Client: How can a nanobody grip a patch of greasy side chains while also satisfying the acidic and polar groups beside it? My target comes from the IIABC components of the Streptococcus trehalose PTS system.

Target: MNHEPVELTSVEIISPLTGQVKELSQATDPIFASGVMGQGLVIEPSQGELTSPVNGTVTVLFPTKHAIGIVSDEGVELLIHIGMDTVGLDGKGFESLVVQGDHVTVGQQLIRFDMDVIKAAGLVTETPVIITNQDAYTATIPGTYPTTIQAGASLMVATRI

Starting nanobody: QVQLVESGGGLVQPRGSLRLSCAASGFVSNILVMSWYRQAPGKEREMVSTINLRRPATNYSDSVKGRFTISRDNAKNTVYLHMNSLKPEDTAVYYCNAYSFAPSPWGQGTQVTVSS

Predicted starting complex, target first:
């Protein structure tokens, strides 16, 4: 009996930020660097605009607007966390352009953030972009680091396991 | 705000065992990951173990891997650190912390002392 190979579903994850890309293992917070949250990358933004990396649904919008969870139409679960310890700003410097439950499309503006407010508070702006359902998808990530990326460029590919 | 209370520390002999508990209250539905840290006298606080509350994922520092096990009881909003084969170098104040979209300040911790 002939069986064709199972074709894997792949989802292109588009960069939600313009900035420098670093390996996730280089994140300053071990919660991200250890991979316990999932696989991904860190982006050090040069601009305070976050756009959607996928066509999908906003599943979590943190009340302080510093982090957002999105599930792609294909089922990839993403967490984007703007800066480190930025929950402590109580939403100062963050403006959401979407609400939880919204369907969003690639490149759609999600959050504006004021990098000067974050830096004036003594906080870093490094931003993990994490696939959180690593039991269902694995990331293919380019091996060249550090590199600069523009919002809208291909960041990584999630492939169904 | 999330409030975390550590307990279960004590004095134990080398090669002994302890179970630490971290009970969470407040906005507990917003917690994604919980971690154990420790701080020995004169040293910086270091991560010991981390558990994802939504996926079957854990992490351990190299110094405790194979000896410590982190586990969770989501119904009780509690995370445990099962510490086996304890060594004097495990002596520290142990703290838990939560990654959540509500603030999670450090608690007082629980003292573990391993002495012969």
């Amino acid at each position: 009996m002939n069986h064709e190979p199972v074709e894997l579903t792949s989802v292109e994850i588009i960069s939600p930020l313009t900035g420098q890309v670093k390996e996730l293992s280089q994140a300053t917070d071990p919660i991200f660097a250890s991979g316990v949250m999932g696989q991904g990358l860190v982006i050090e933004p040069s601009q305070g605009e976050l756009t959607s990396p996928v066509n999908g649904t906003v599943t979590v919008l943190f009340p302080t607007k510093h982090a957002i969870g999105i599930v792609s139409d294909e089922g990839v679960e993403l967490l984007i966390h703007i800066g480190m310890d930025t929950v402590g700003l109580d939403g100062k410097g963050f403006e959401s352009l979407v609400v939880q439950g919204d369907h969003v499309t690639v490149g759609q503006q999600l959050i504006r953030f004021d990098m000067d407010v974050i830096k004036a508070a003594g906080l870093v702006t490094e931003t993990p972009v994490i696939i959180t359902n690593q039991d269902a998808y694995t990331a293919t990530i380019p091996g060249t680091y550090p590199t600069t990326i523009q919002a809208g460029a291909s960041l990584m590919v999630a492939t169904r396991i | 705000q999330v409030q975390l209370v550590e307990s279960g520390g004590g004095l134990v002999q080398p090669r002994g065992s302890l179970r630490l508990s971290c009970a969470a209250s407040g906005f507990v539905s917003n917690i994604l990951v919980m971690s154990w840290y420790r701080q020995a006298p004169g040293k910086e606080r270091e991560m010991v173990s981390t558990i994802n509350l939504r996926r079957p994922a854990t992490n351990y520092s190299d110094s405790v891997k194979g000896r410590f096990t982190i586990s969770r009881d989501n119904a009780k909003n509690t995370v445990y650190l099962h510490m086996n084969s304890l060594k004097p170098e495990d002596t520290a104040v142990y703290y838990c912390n939560a990654y959540s979209f509500a603030p999670s300040p450090w608690g007082q911790g629980t003292q573990v002392t391993v002495s012969s």

Consultant: It needs a close nonpolar fit and partners for any polar groups it buries. All structures and outcomes here are computed, with no experiment behind them. Numbering runs sequentially along each chain, not by an antibody scheme, and "the template" means the best design so far.

Client: In the first trial, is Asn52Tyr with Phe101Met predicted to improve on the start?

Consultant: No, it is a large step backward. Originally, Asn52 in CDR2 hydrogen-bonds to the backbone of target Val36, and Phe101 in CDR3 rests against target Phe62. The variant cannot be placed reliably, so its contacts are unknown.

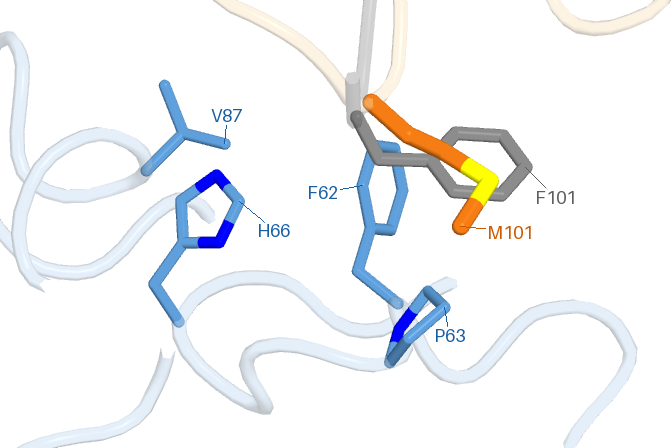
Phe101Met, old side chain gray and new orange, with target Phe62, Pro63, His66 and Val87 in blue. Only one of the repeated predictions is pictured each time, with dashes for its possible hydrogen bonds; only those that persist from model to model count as bonds in the text.

Client: Do Asn52Leu, Asn59Asp and Phe101Met leave the target more firmly bound?

Consultant: No, far less firmly in the prediction, with no dependable binding position. Leucine cannot supply Asn52's side-chain hydrogen bond, and aspartate puts a charge where CDR2's Asn59 meets target Ser34. Any of the three could be responsible.

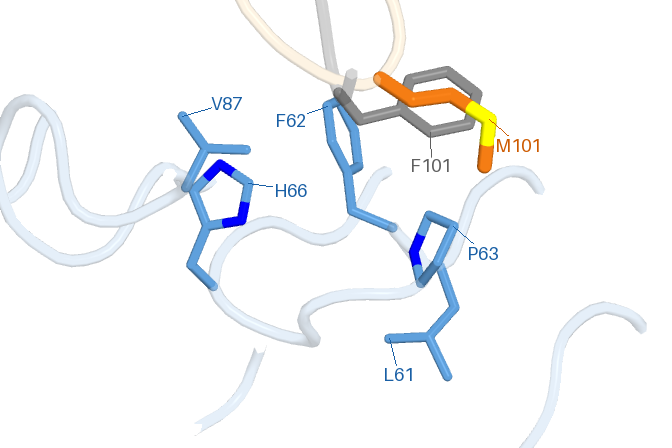
Phe101Met near target Leu61, Phe62 and Pro63.

Client: Does the Val33Phe, Ser35Tyr variant bind less well?

Consultant: Yes, predicted binding is much poorer, and its placement is uncertain. In the template's CDR1, Val33 touches target Ile31 and Met37, while Ser35 grazes that isoleucine. Two aromatic rings may not fit there.

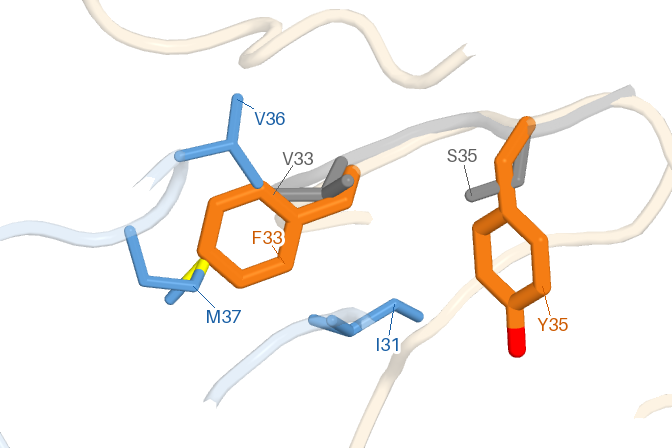
Val33Phe and Ser35Tyr overlaid on the earlier pose, with target Ile31, Val36 and Met37.

Client: Does Tyr99Asn with Ala102Leu sacrifice binding strength?

Consultant: No, predicted strength improves, and this CDR3 pair enters the template. Asn99 keeps target Ile31 but gives up tyrosine's contacts with target Phe32, Met37 and His81. Leu102 meets target Pro63, whereas alanine only brushes target Val87.

Meanwhile, binder Phe101 nestles among target Phe32, Phe62, Ala67, Leu79 and His81, binder Leu32 gains target Phe62 and Leu79, and binder Ser100's backbone hydrogen-bonds to target His66. This repacking plausibly outweighs the loss.

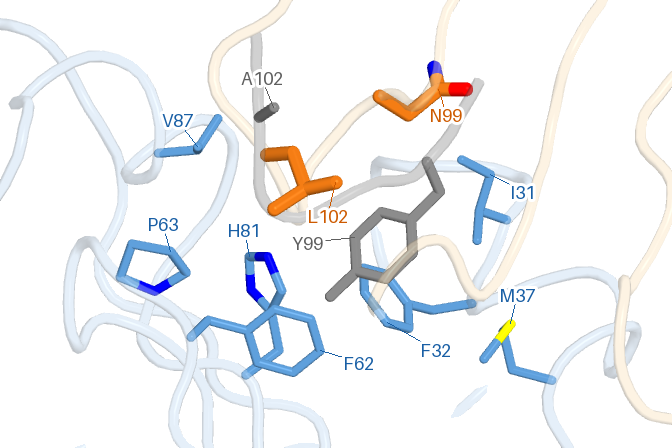
Tyr99Asn and Ala102Leu with target Ile31, Phe32, Pro63 and His81.

Client: Is Phe101Leu with Pro103Gly an improvement on that template?

Consultant: No, it is predicted to be far worse. Leu101 retains only target Phe62, and glycine loses proline's packing against target Thr64 and Val87. The recent gains of binder Leu32 and Ser100 vanish too. Glycine may also loosen CDR3.

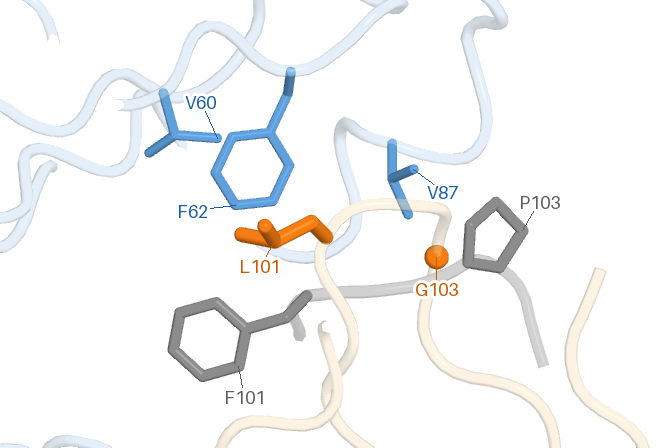
Phe101Leu and Pro103Gly near target Val60, Phe62 and Val87, with the old binder overlaid on the new pose.

Client: Is the target held more firmly with Leu32Val, Arg55Pro and Phe101Tyr?

Consultant: No, the modelled hold is much weaker, and no trustworthy arrangement emerges. Proline cannot replace the salt bridges from CDR2's Arg55 to target Glu77 and Asp135. Valine also shortens a CDR1 contact and tyrosine adds a hydroxyl in mostly nonpolar surroundings, so the cause is unresolved.

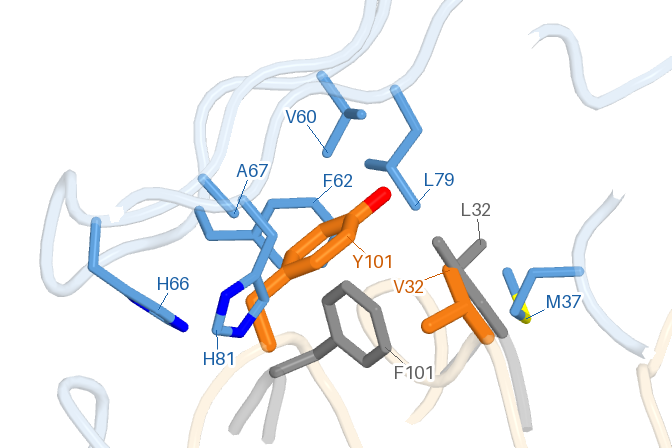
Phe101Tyr and Leu32Val overlaid on the earlier pose, with target Met37, Phe62 and Leu79.

Client: Does Asn52Leu with Phe101Val bind less well than the template?

Consultant: Yes, far less well by prediction, with no reliable fit. Leucine cannot hydrogen-bond to target Val36, and valine is probably too short to match the ring's broad contact.

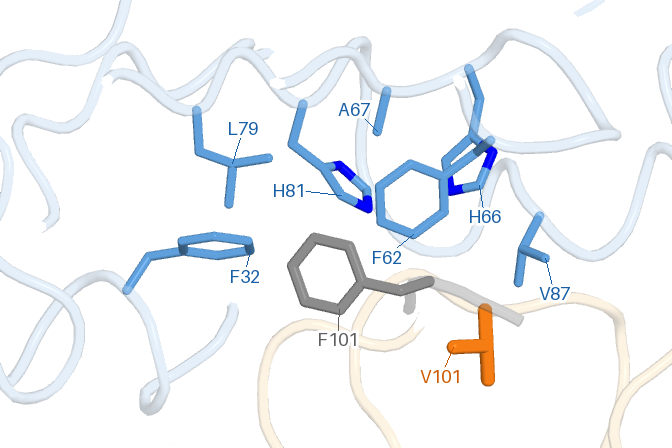
Phe101Val with target Phe32, Phe62, Leu79 and His81.

Client: Do Asn59Tyr and Ser100Val cost any strength?

Consultant: No, computed strength is about preserved, and the template stays. Tyr59 adds target Pro30 to Ser34, while Val100 reaches target Ile31 and Phe32 and keeps its backbone hydrogen bonds. Binder Leu32 and Asn99 lose packing, perhaps cancelling those gains.

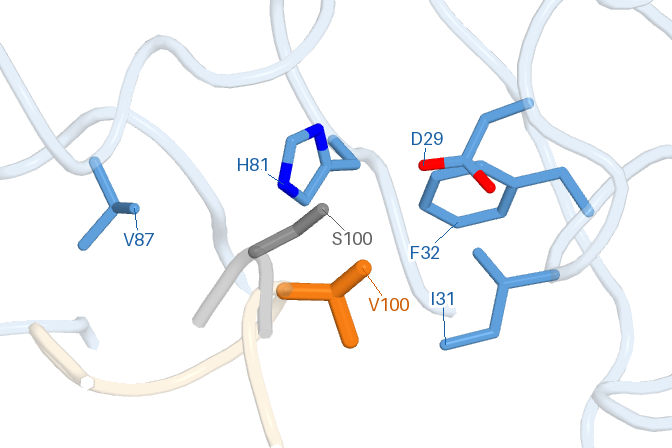
Ser100Val beside target Ile31, Phe32 and His81.

Client: Are Ser35Asn, Ala57Thr and Ser100Thr a step forward?

Consultant: No, a large predicted step back. In the template, Ser35 skims target Ile31, Ala57 meets target Val36, and Ser100 lies against target His81. All three grow, so crowding is possible, but there is no credible structure to confirm it.

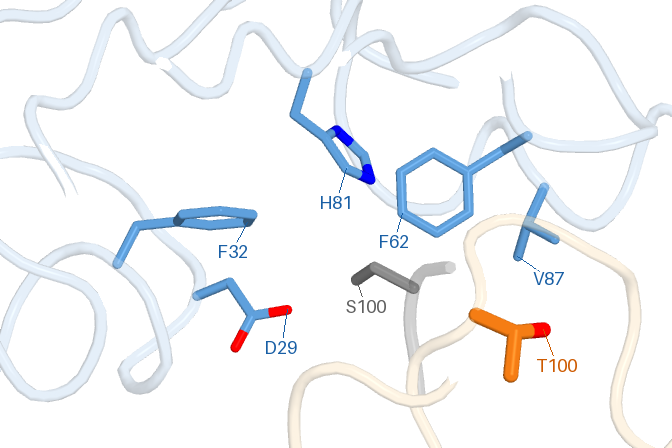
Ser100Thr overlaid on the earlier pose, near target Phe32 and His81.

Client: Do Val33Ala, Asn99Phe and Phe101Leu give a firmer grip?

Consultant: Yes, the predicted grip is firmer, and all three join the template. Where Asn99 touches only target Ile31, Phe99 also reaches target Phe32, Met37, Leu79 and His81. Leu101 settles against target Val60 and Phe62, and Ala33 eases off target Met37. Phe99 seems to inherit much of Phe101's role, which may explain why leucine is tolerated now, despite lost contacts at binder Leu32 and Ser100.

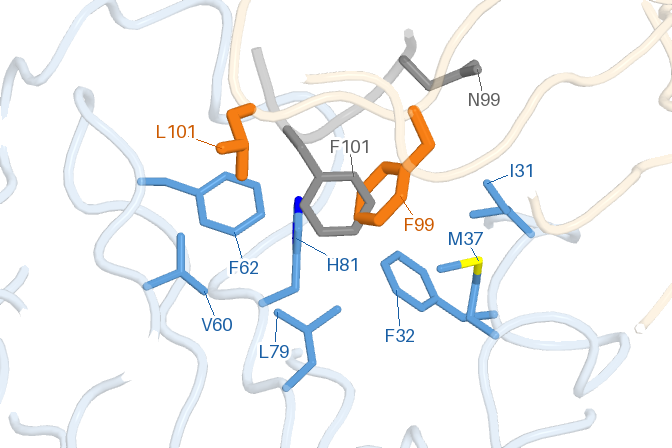
Phe101Leu and Asn99Phe with target Phe32, Met37, Val60 and Phe62.

Client: Does the Thr50Met, Asn52Met variant bind less well?

Consultant: Yes, less well in the model. In CDR2, Met50 adds target Pro30 to Ile31 and Val36, while Met52 lies against target Val36 and Met37 but loses the hydrogen bond. Extra nonpolar contact apparently fails to compensate.

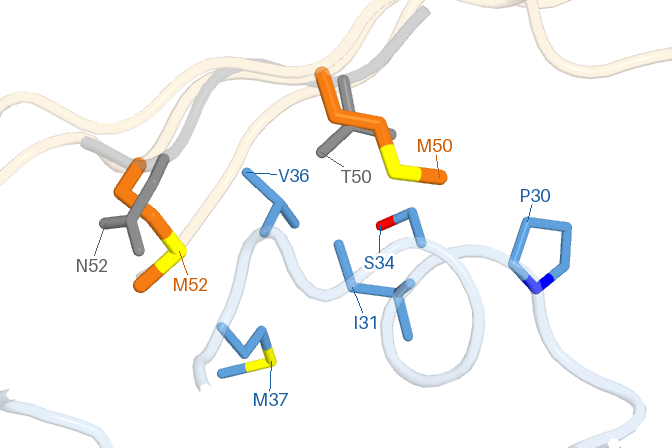
Thr50Met and Asn52Met with target Pro30, Val36 and Met37.

Client: Do Leu32Tyr, Ala33Pro and Asn59Lys sacrifice strength?

Consultant: Yes, predicted strength falls sharply. Tyr32 presses closer to target Phe62, and Pro33 to target Ile31 and Met37, while Lys59 keeps target Ser34 but loses Val36. The nanobody shifts, and its Phe99 loses target Phe32, Met37 and His81, probably the greater cost.

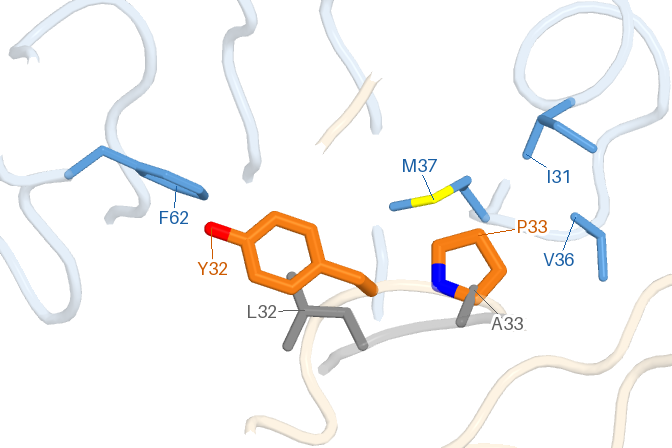
Leu32Tyr and Ala33Pro with target Ile31, Met37 and Phe62.

Client: Is Leu101Phe with Leu102Gly expected to be an improvement?

Consultant: No, roughly equal, so the template stands. Either side chain at binder position 101 touches target Val60 and Phe62, suggesting that a ring adds little with Phe99 present. Gly102 loses target Pro63 without an evident net penalty.

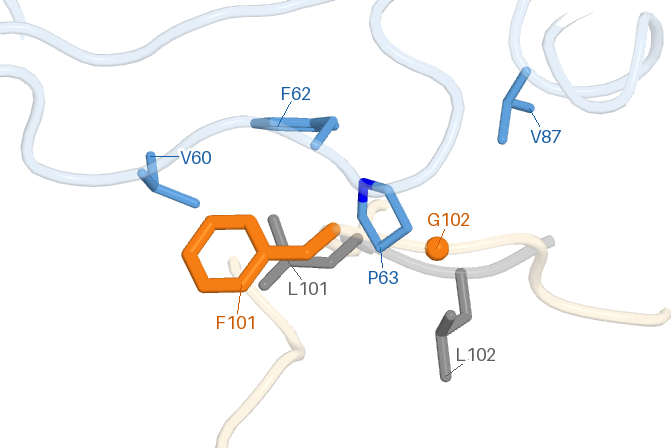
Leu101Phe and Leu102Gly near target Val60, Phe62 and Pro63.

Client: Does Thr50Pro with Arg54Lys leave the target bound more firmly?

Consultant: Yes, more firmly by prediction, and both carry forward. Pro50 keeps target Val36 but releases Ile31, and binder Asn59 trades its contact with that valine for a hydrogen bond to target Ser34's backbone. Binder position 54 has no steady contact either way. Proline may reshape CDR2, though this trial cannot separate the substitutions.

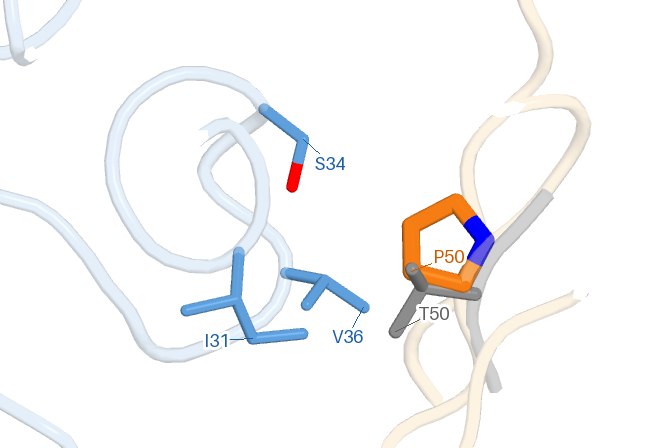
Thr50Pro with target Ile31, Ser34 and Val36.

Client: Does Pro50Val with Phe99Leu bind less well?

Consultant: Yes, computed binding is far weaker. Val50 regains target Ile31, but Leu99, while keeping target Ile31, Phe32 and Met37, misses Leu79 and His81. That shorter reach is a likely cause, though losing proline may contribute.

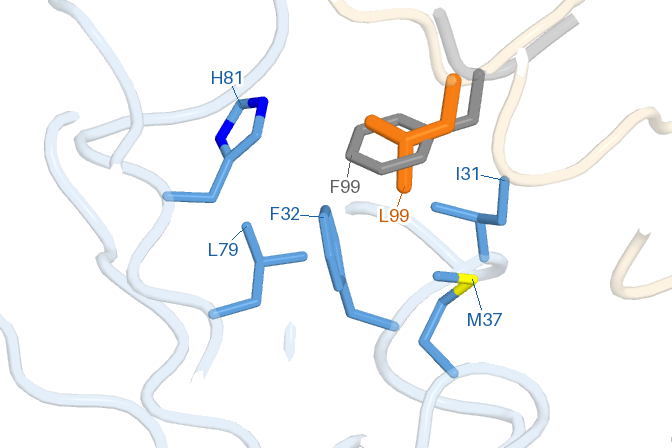
Phe99Leu with target Ile31, Phe32, Met37, Leu79 and His81.

Client: Which design comes out best overall?

Consultant: The one carrying Val33Ala, Thr50Pro, Arg54Lys, Tyr99Phe, Phe101Leu and Ala102Leu. It is predicted to bind far better than the start, with a confidently modelled interface.

Final nanobody: QVQLVESGGGLVQPRGSLRLSCAASGFVSNILAMSWYRQAPGKEREMVSPINLKRPATNYSDSVKGRFTISRDNAKNTVYLHMNSLKPEDTAVYYCNAFSLLPSPWGQGTQVTVSS

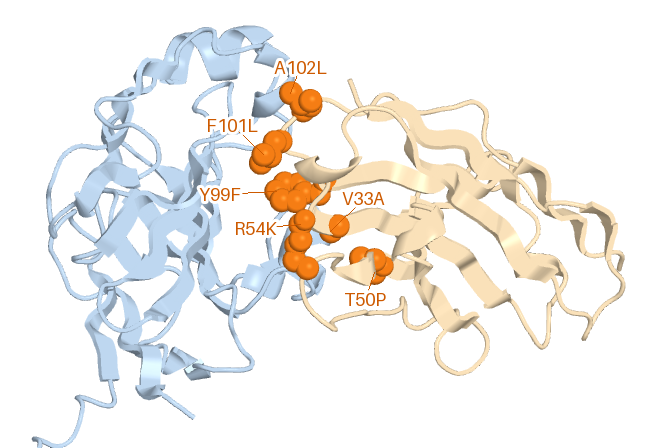
The final complex, target pale blue and binder pale orange, with side chains that differ from the start as orange spheres.

Client: So what does this target want from a binder?

Consultant: The predictions favor a CDR3 phenylalanine against target Phe32, Leu79 and His81, supplied in the best design by Phe99, which also covers target Ile31 and Met37. Alongside it, leucine or phenylalanine at 101 suits target Val60 and Phe62, and Pro103 meets target Val87. Framework Tyr37 and Met47 cover target Pro30.

In CDR2, they favor Pro50 against target Val36, with polar partners nearby: Asn52 and Asn59 for the target backbone at Val36 and Ser34, and Arg55 for target Glu77 and Asp135.

They disfavor replacing binder Asn52, Arg55 or Pro103, enlarging positions 33 and 35, or leaving neither 99 nor 101 aromatic. Each warning is an inference, because every trial combines substitutions.